The nanobody in this exercise covers a patch of strands and adjoining loops on a bacterial polymer-forming cytoskeletal protein. Structures and binding effects, however plausible, are only computed predictions.

Target: MWGNKKKVSKSINSLIGHETKIIGDMDFSGGLLVDGKIIGNVTANDDETAMITINEHGYIQGEIQIPNVIINGTVEGSIYTNNHIELAKNARIHGNVYYNIIEMANGAEVNGKLVHVTENDVPESLDSTVMPACLENPDKDPEN

Starting nanobody: EVQLVESGGGLVQAGGSLRLSCVASGIKSMSYPMAWYRQPPGNERDWVATIIFSVTEYADSVKGRFTVSRDNAKNTLYLQMNSLEPEDTATYYCWDHMRDIWGQGTLVTVSS

Backbone model:
Amino acid sequence: MWGNKKKVSKSINSLIGHETKIIGDMDFSGGLLVDGKIIGNVTANDDETAMITINEHGYIQGEIQIPNVIINGTVEGSIYTNNHIELAKNARIHGNVYYNIIEMANGAEVNGKLVHVTENDVPESLDSTVMPACLENPDKDPEN
Amino acid sequence: EVQLVESGGGLVQAGGSLRLSCVASGIKSMSYPMAWYRQPPGNERDWVATIIFSVTEYADSVKGRFTVSRDNAKNTLYLQMNSLEPEDTATYYCWDHMRDIWGQGTLVTVSS
């Protein structure tokens, strides 16, 4: 008996089964386990402890904004997390991953950018961790 | 009901500056990806800027002149517009990406 199995079972509040396809946006709280298909955006805006787990056969086409993310399936779209993302060995992501803390297993694939972010507000004066190069003079572009 | 309300538009001379605000109500927080769009008179709505947490991106036409920022405590998104040109004349909209909701818009007119 492994104690981790019981923790995973206790954290699941909603389940999208293997034979289920949902077309439309979803908003949930608690733990969501995805083993089917979702065509739409997935959010948990009012639950800072929310977690989505996408199993090997799970597929999401859309944008994901959830604080805690575990992926072992396929996402076609971008992932916005302000806490923790784990990419397991069967993870296949086609889009950008915005993350604070990331764990990535051997075999996980991301076809897009991995962008480290913080939860801080962007101040009006100097407003990003990446300054646009266009703060240079108007003689832009080294190639010209 | 979730609403986005833009303000701060008006008439300004070329070379001038203007600060737009977008206040969200009916929610605890804006989505992390927020954007500014603008619609010039008689034209399609064009992307201006995006903010994702601490990361910002800008359309080439506004880079170095416009700055997007956000105050999460006030549920407010800002667009600082400097060195305004007549071509910047448009109705400016904020967009909550994940909820797919738009504000009513605020008109900016840049005169020469």

Numbering is sequential along each chain, not by an antibody scheme. Edited residues belong to the binder and their contact partners to the target. Each variant is compared with the parent sequence, the best design so far.

## Variant 1

Problem: Would lysine 28 to arginine, serine 31 to histidine and proline 33 to tyrosine hurt binding?

Solution: Yes, they are predicted to hurt badly. In CDR1, Pro33 rests against Tyr80, while Lys28 and Ser31 only graze the target. Larger residues may crowd this loop, but the variant cannot be placed reliably.

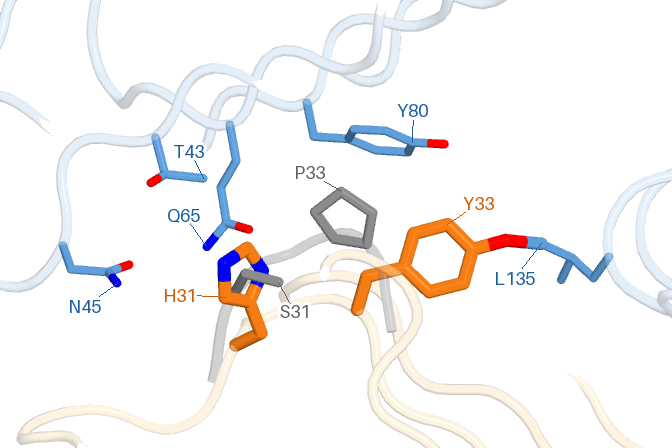
Proline 33 to tyrosine and serine 31 to histidine near Gln65 and Tyr80, with old side chains gray, new ones orange and target residues blue. Here and below, any dashes link polar atoms that lie close in one sampled model; the text goes by what most predictions agree on, which may be fewer bonds.

## Variant 2

Problem: If I introduce serine 31 to leucine and phenylalanine 53 to serine, does binding go down?

Solution: Yes, predicted binding drops sharply, leaving the complex uncertain. Phe53 in CDR2 lies against Tyr80, Thr81, Asn82 and Val117, a surface that small, polar serine probably cannot cover.

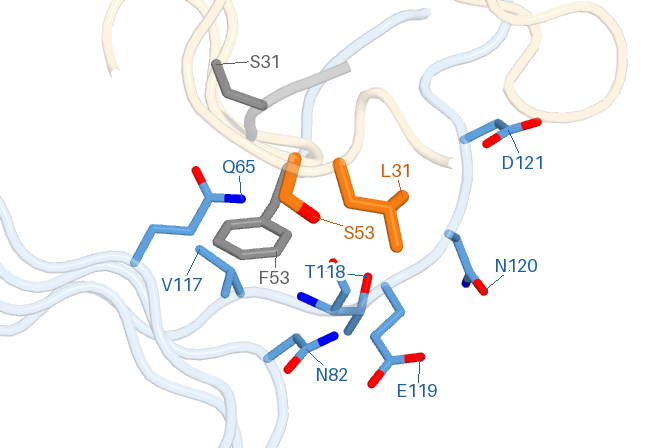
Phenylalanine 53 to serine and serine 31 to leucine, overlaid on the parent pose near Gln65, Asn82 and Val117.

## Variant 3

Problem: Do serine 54 to leucine and glutamate 57 to arginine weaken or strengthen the association?

Solution: They are predicted to weaken it. Ser54 only brushes the target and Glu57 has no lasting partner. Without a dependable model of the variant, contacts cannot explain the loss.

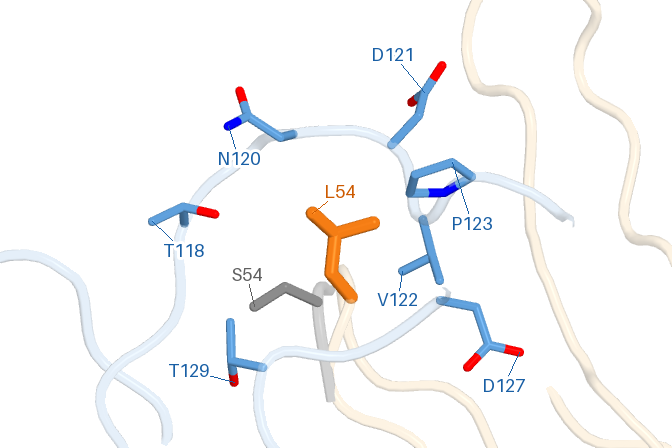
Serine 54 to leucine, overlaid on the parent pose near Thr118 and Val122.

## Variant 4

Problem: Would ordering serine 29 to arginine, tyrosine 32 to tryptophan and threonine 56 to aspartate give me a better binder?

Solution: Yes, a better predicted binder, and the new parent sequence. As the nanobody repositions, Trp32 keeps tyrosine's backbone hydrogen bond to Gln65, gives up one to Asn82, and extends its reach to Ile66, Pro67, Tyr80 and Thr81. Arg29 and Asp56 contribute little contact, so the broader ring is the likeliest cause.

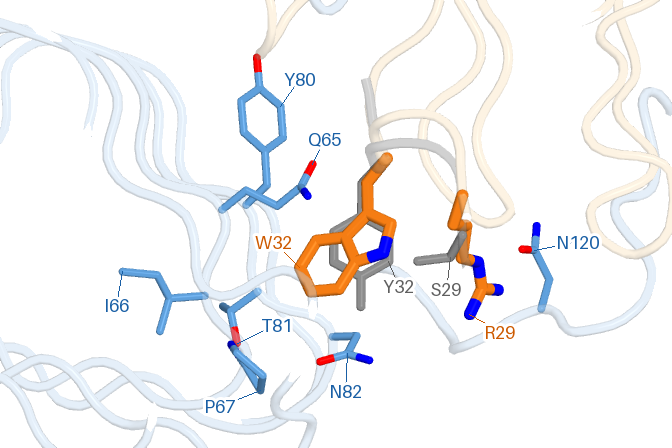
Tyrosine 32 to tryptophan and serine 29 to arginine, with Gln65, Pro67 and Tyr80.

## Variant 5

Problem: Would glutamate 57 to aspartate and methionine 98 to glutamate hurt how this binder sticks?

Solution: Yes, a large loss is predicted. Met98 in CDR3 spans Asn41, Thr43, Glu63, Ile64, Gln65 and Tyr80. Glu98 retains only Gln65 and sits near Glu63, where like charges presumably repel. The shorter Asp57 also loses contact with Met131.

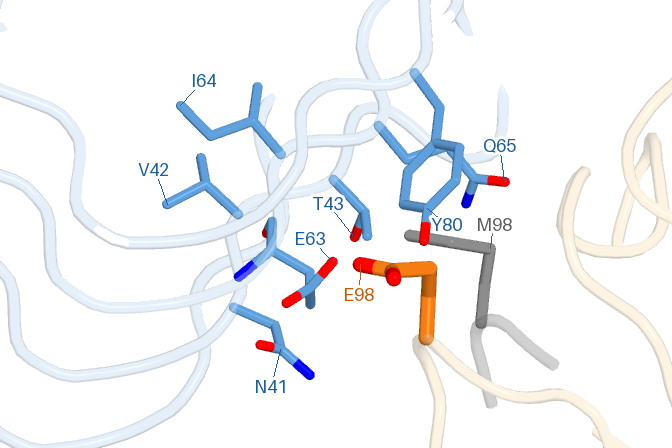
Methionine 98 to glutamate, with Thr43, Glu63 and Gln65.

## Variant 6

Problem: If I introduce aspartate 56 to glycine and glutamate 57 to aspartate, does binding go down?

Solution: Yes, it is expected to drop. Position 56 loses a glancing contact with Ser128, and position 57 again leaves Met131. The milder loss suggests that Glu98 does much of the damage in variant 5.

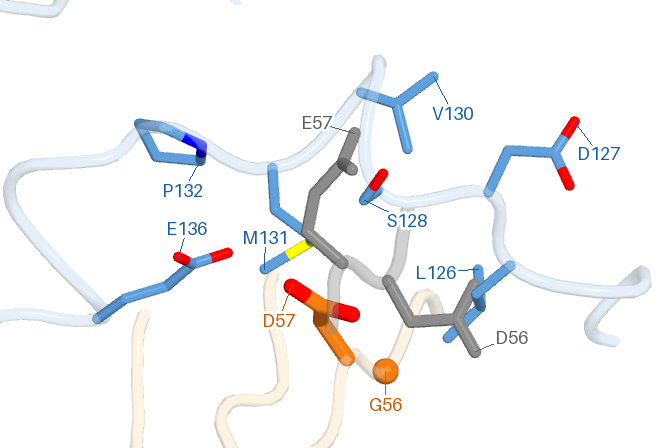
Glutamate 57 to aspartate and aspartate 56 to glycine, with Ser128 and Met131.

## Variant 7

Problem: Do proline 33 to serine, isoleucine 52 to leucine and phenylalanine 53 to valine weaken or strengthen the association?

Solution: They weaken it greatly in the prediction, and no reliable complex emerges. Pro33 and Ile52 both meet Tyr80, and Ile52 also meets Tyr98. Reshaping them together with Phe53 may spoil a close nonpolar fit.

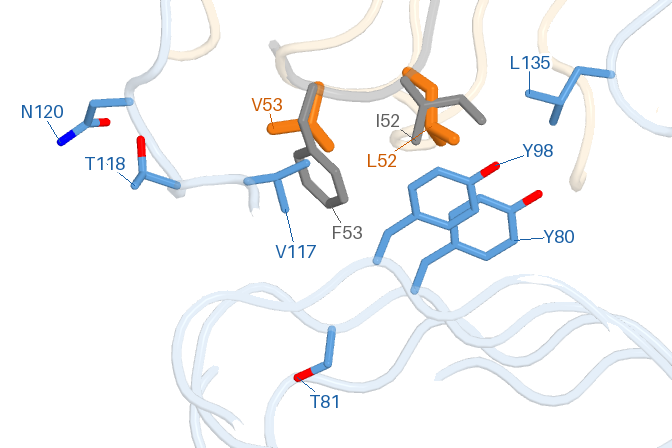
Phenylalanine 53 to valine and isoleucine 52 to leucine, with Tyr80, Tyr98 and Val117.

## Variant 8

Problem: Would ordering isoleucine 51 to valine and phenylalanine 53 to leucine give me a better binder?

Solution: Yes, the prediction improves, and both edits carry forward. Leu53 keeps Asn82 and Val117 but releases Thr81 and a hydrogen bond to Asn120. Position 51 stays clear of the target. The binder's Ser54 gains a backbone hydrogen bond with Thr118, so leucine may let CDR2 settle more snugly.

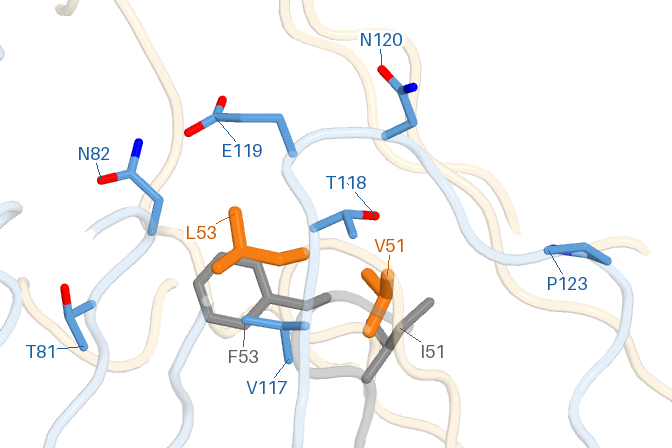
Phenylalanine 53 to leucine and isoleucine 51 to valine, with Asn82, Val117 and Thr118.

## Variant 9

Problem: Would serine 31 to aspartate, tyrosine 58 to leucine and aspartate 100 to asparagine hurt binding?

Solution: Yes, severely, by prediction. Ser31 just skims Gln65 and the other two have no regular partners. The variant's placement is uncertain, and contacts offer no explanation.

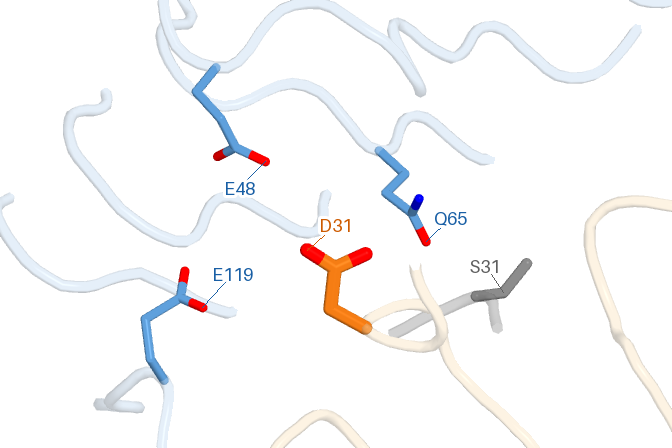
Serine 31 to aspartate, overlaid on the parent pose near Glu48 and Gln65.

## Variant 10

Problem: If I introduce valine 51 to isoleucine and valine 55 to tyrosine, does binding go down?

Solution: No, predicted binding goes up, making this the parent sequence. Where Val55 only grazes the target, Tyr55 lies against Tyr98 and Val115, probably because its ring reaches farther over these hydrophobic side chains. The restored Ile51 remains out of contact.

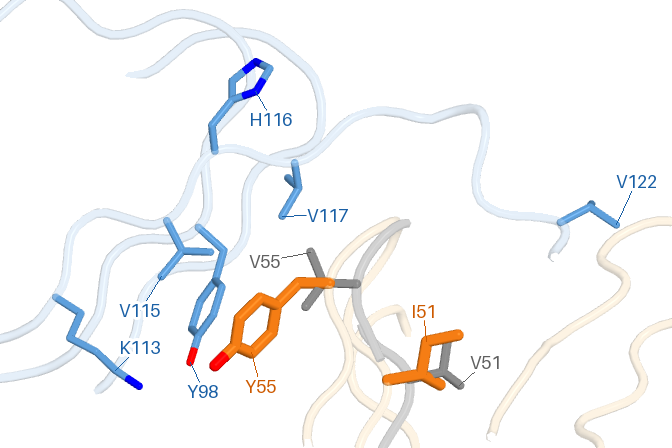
Valine 55 to tyrosine and valine 51 to isoleucine, with Tyr98 and Val115.

## Variant 11

Problem: Do tryptophan 32 to methionine, isoleucine 52 to tyrosine and tyrosine 55 to valine weaken or strengthen the association?

Solution: They are predicted to weaken it greatly. Met32 keeps only Gln65 from tryptophan's broad footprint, and Val55 loses Tyr98. Tyr52 adds Val117 and a hydrogen bond to the Thr81 backbone, apparently too little to offset two lost rings.

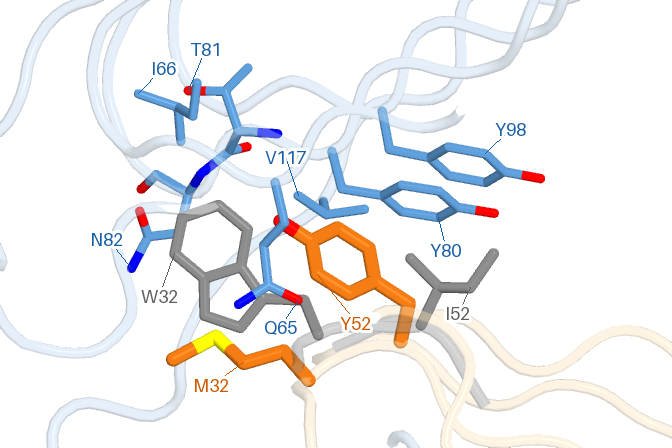
Tryptophan 32 to methionine and isoleucine 52 to tyrosine, with Gln65, Tyr80 and Thr81.

## Variant 12

Problem: Would ordering arginine 29 to histidine, proline 33 to glutamate and leucine 53 to asparagine give me a better binder?

Solution: No, a far worse predicted binder, with no trustworthy placement. In this parent sequence, Arg29 forms a salt bridge with Glu48, which mostly neutral histidine is unlikely to keep. Polar replacements probably also suit Tyr80 and Val117 less well than Pro33 and Leu53 do.

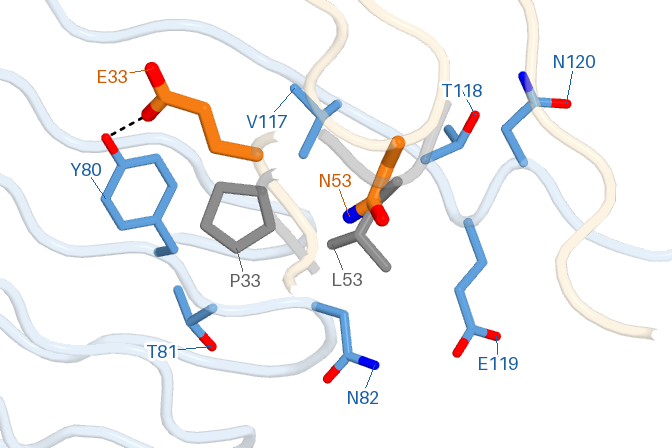
Leucine 53 to asparagine and proline 33 to glutamate, with Tyr80, Asn82 and Val117.

## Variant 13

Problem: Would proline 33 to phenylalanine and tyrosine 55 to valine hurt binding?

Solution: Yes, the predicted loss is large. Val55 again lets go of Tyr98. Phe33 still meets Tyr80, but the binder's His97 leaves Glu63 and its Met98 leaves Ile64, hinting that the extra bulk disturbs CDR3.

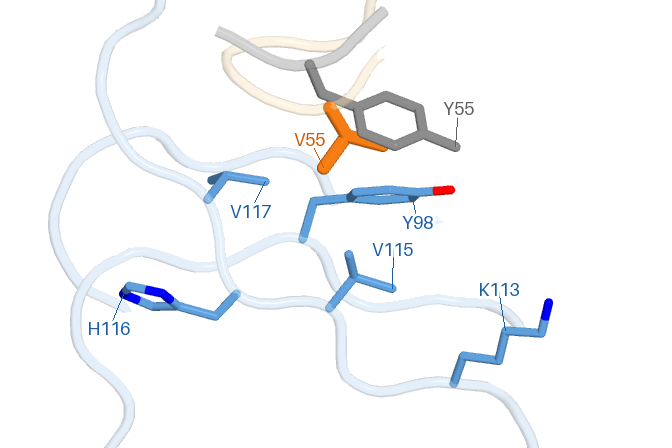
Tyrosine 55 to valine, with Tyr98 and Val115.

## Variant 14

Problem: If I introduce arginine 29 to tryptophan and serine 54 to arginine, does binding go down?

Solution: Yes, it drops in the prediction. Trp29 forfeits the Glu48 salt bridge, and Arg54 trades serine's hydrogen bond to Thr118 for a salt bridge with Asp121. As the nanobody moves, its Glu57 pairs with Lys113, but its Leu53 leaves Val117. The new charge pairs seem not to repay these losses.

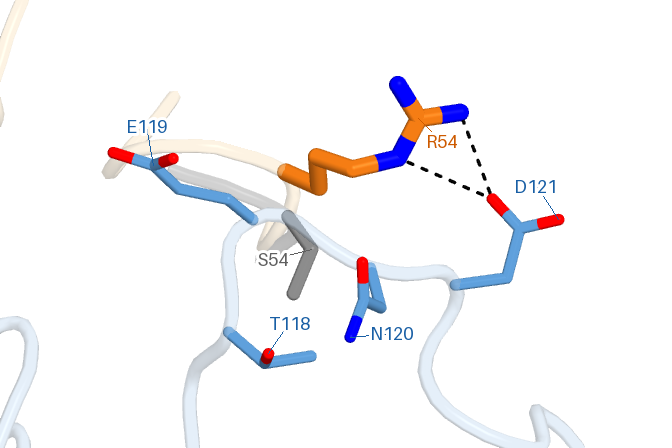
Serine 54 to arginine near Thr118 and Asp121, with the parent overlaid on the new pose.

## Variant 15

Problem: Do proline 33 to aspartate, isoleucine 52 to methionine and methionine 98 to phenylalanine weaken or strengthen the association?

Solution: They are expected to weaken it greatly, leaving the complex unresolved. All three original residues touch Tyr80, and a new charge and altered shapes plausibly disrupt that cluster.

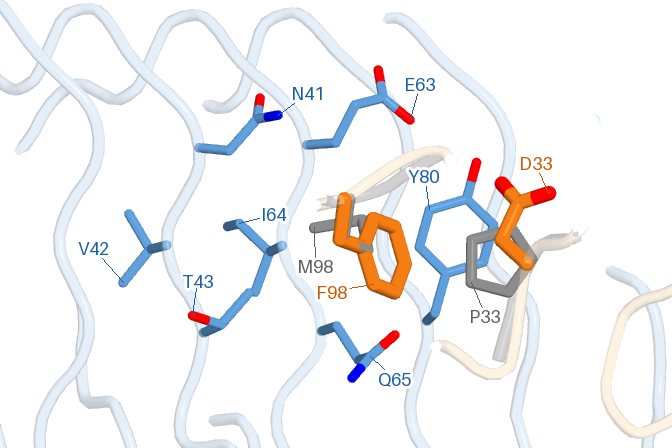
Methionine 98 to phenylalanine and proline 33 to aspartate, overlaid on the parent pose near Glu63, Gln65 and Tyr80.

## What the predictions favor

Variant 10 is the best overall, with a confidently modelled interface and far better predicted binding than the start. It carries Arg29, Trp32, Leu53, Tyr55 and Asp56.

Final nanobody: EVQLVESGGGLVQAGGSLRLSCVASGIKRMSWPMAWYRQPPGNERDWVATIILSYDEYADSVKGRFTVSRDNAKNTLYLQMNSLEPEDTATYYCWDHMRDIWGQGTLVTVSS

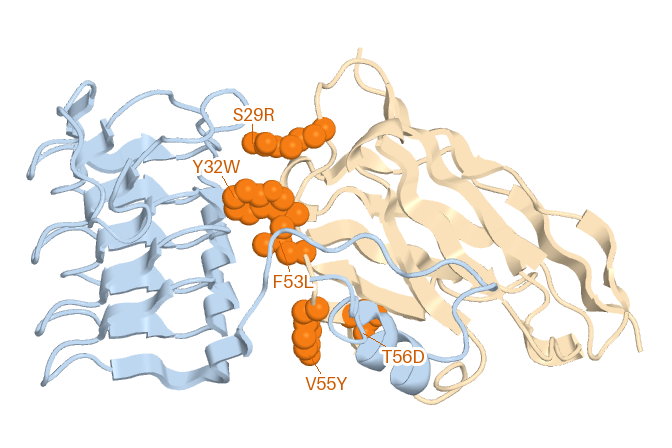
The final complex, with the target pale blue, the binder pale orange and changed side chains as orange spheres.

Edits always come in groups, so individual preferences are inferences. The predictions favor hydrophobic coverage around the target's Tyr80: a broad aromatic at binder position 32, compact proline at 33, isoleucine at 52 and flexible methionine at 98. They also favor leucine at 53 against Val117 and tyrosine at 55 against Tyr98 and Val115. Polar support comes from the binder's Arg29, Ser54 and His97, which meet Glu48, Thr118 and Glu63 respectively.

They argue against an acid at 98 beside the target's Glu63, small polar residues at 53, bulky ones at 54, and giving up the rings at 32 and 55. Every variant replacing the binder's Ser31, Pro33 or Ile52 fares far worse, so those are best left alone.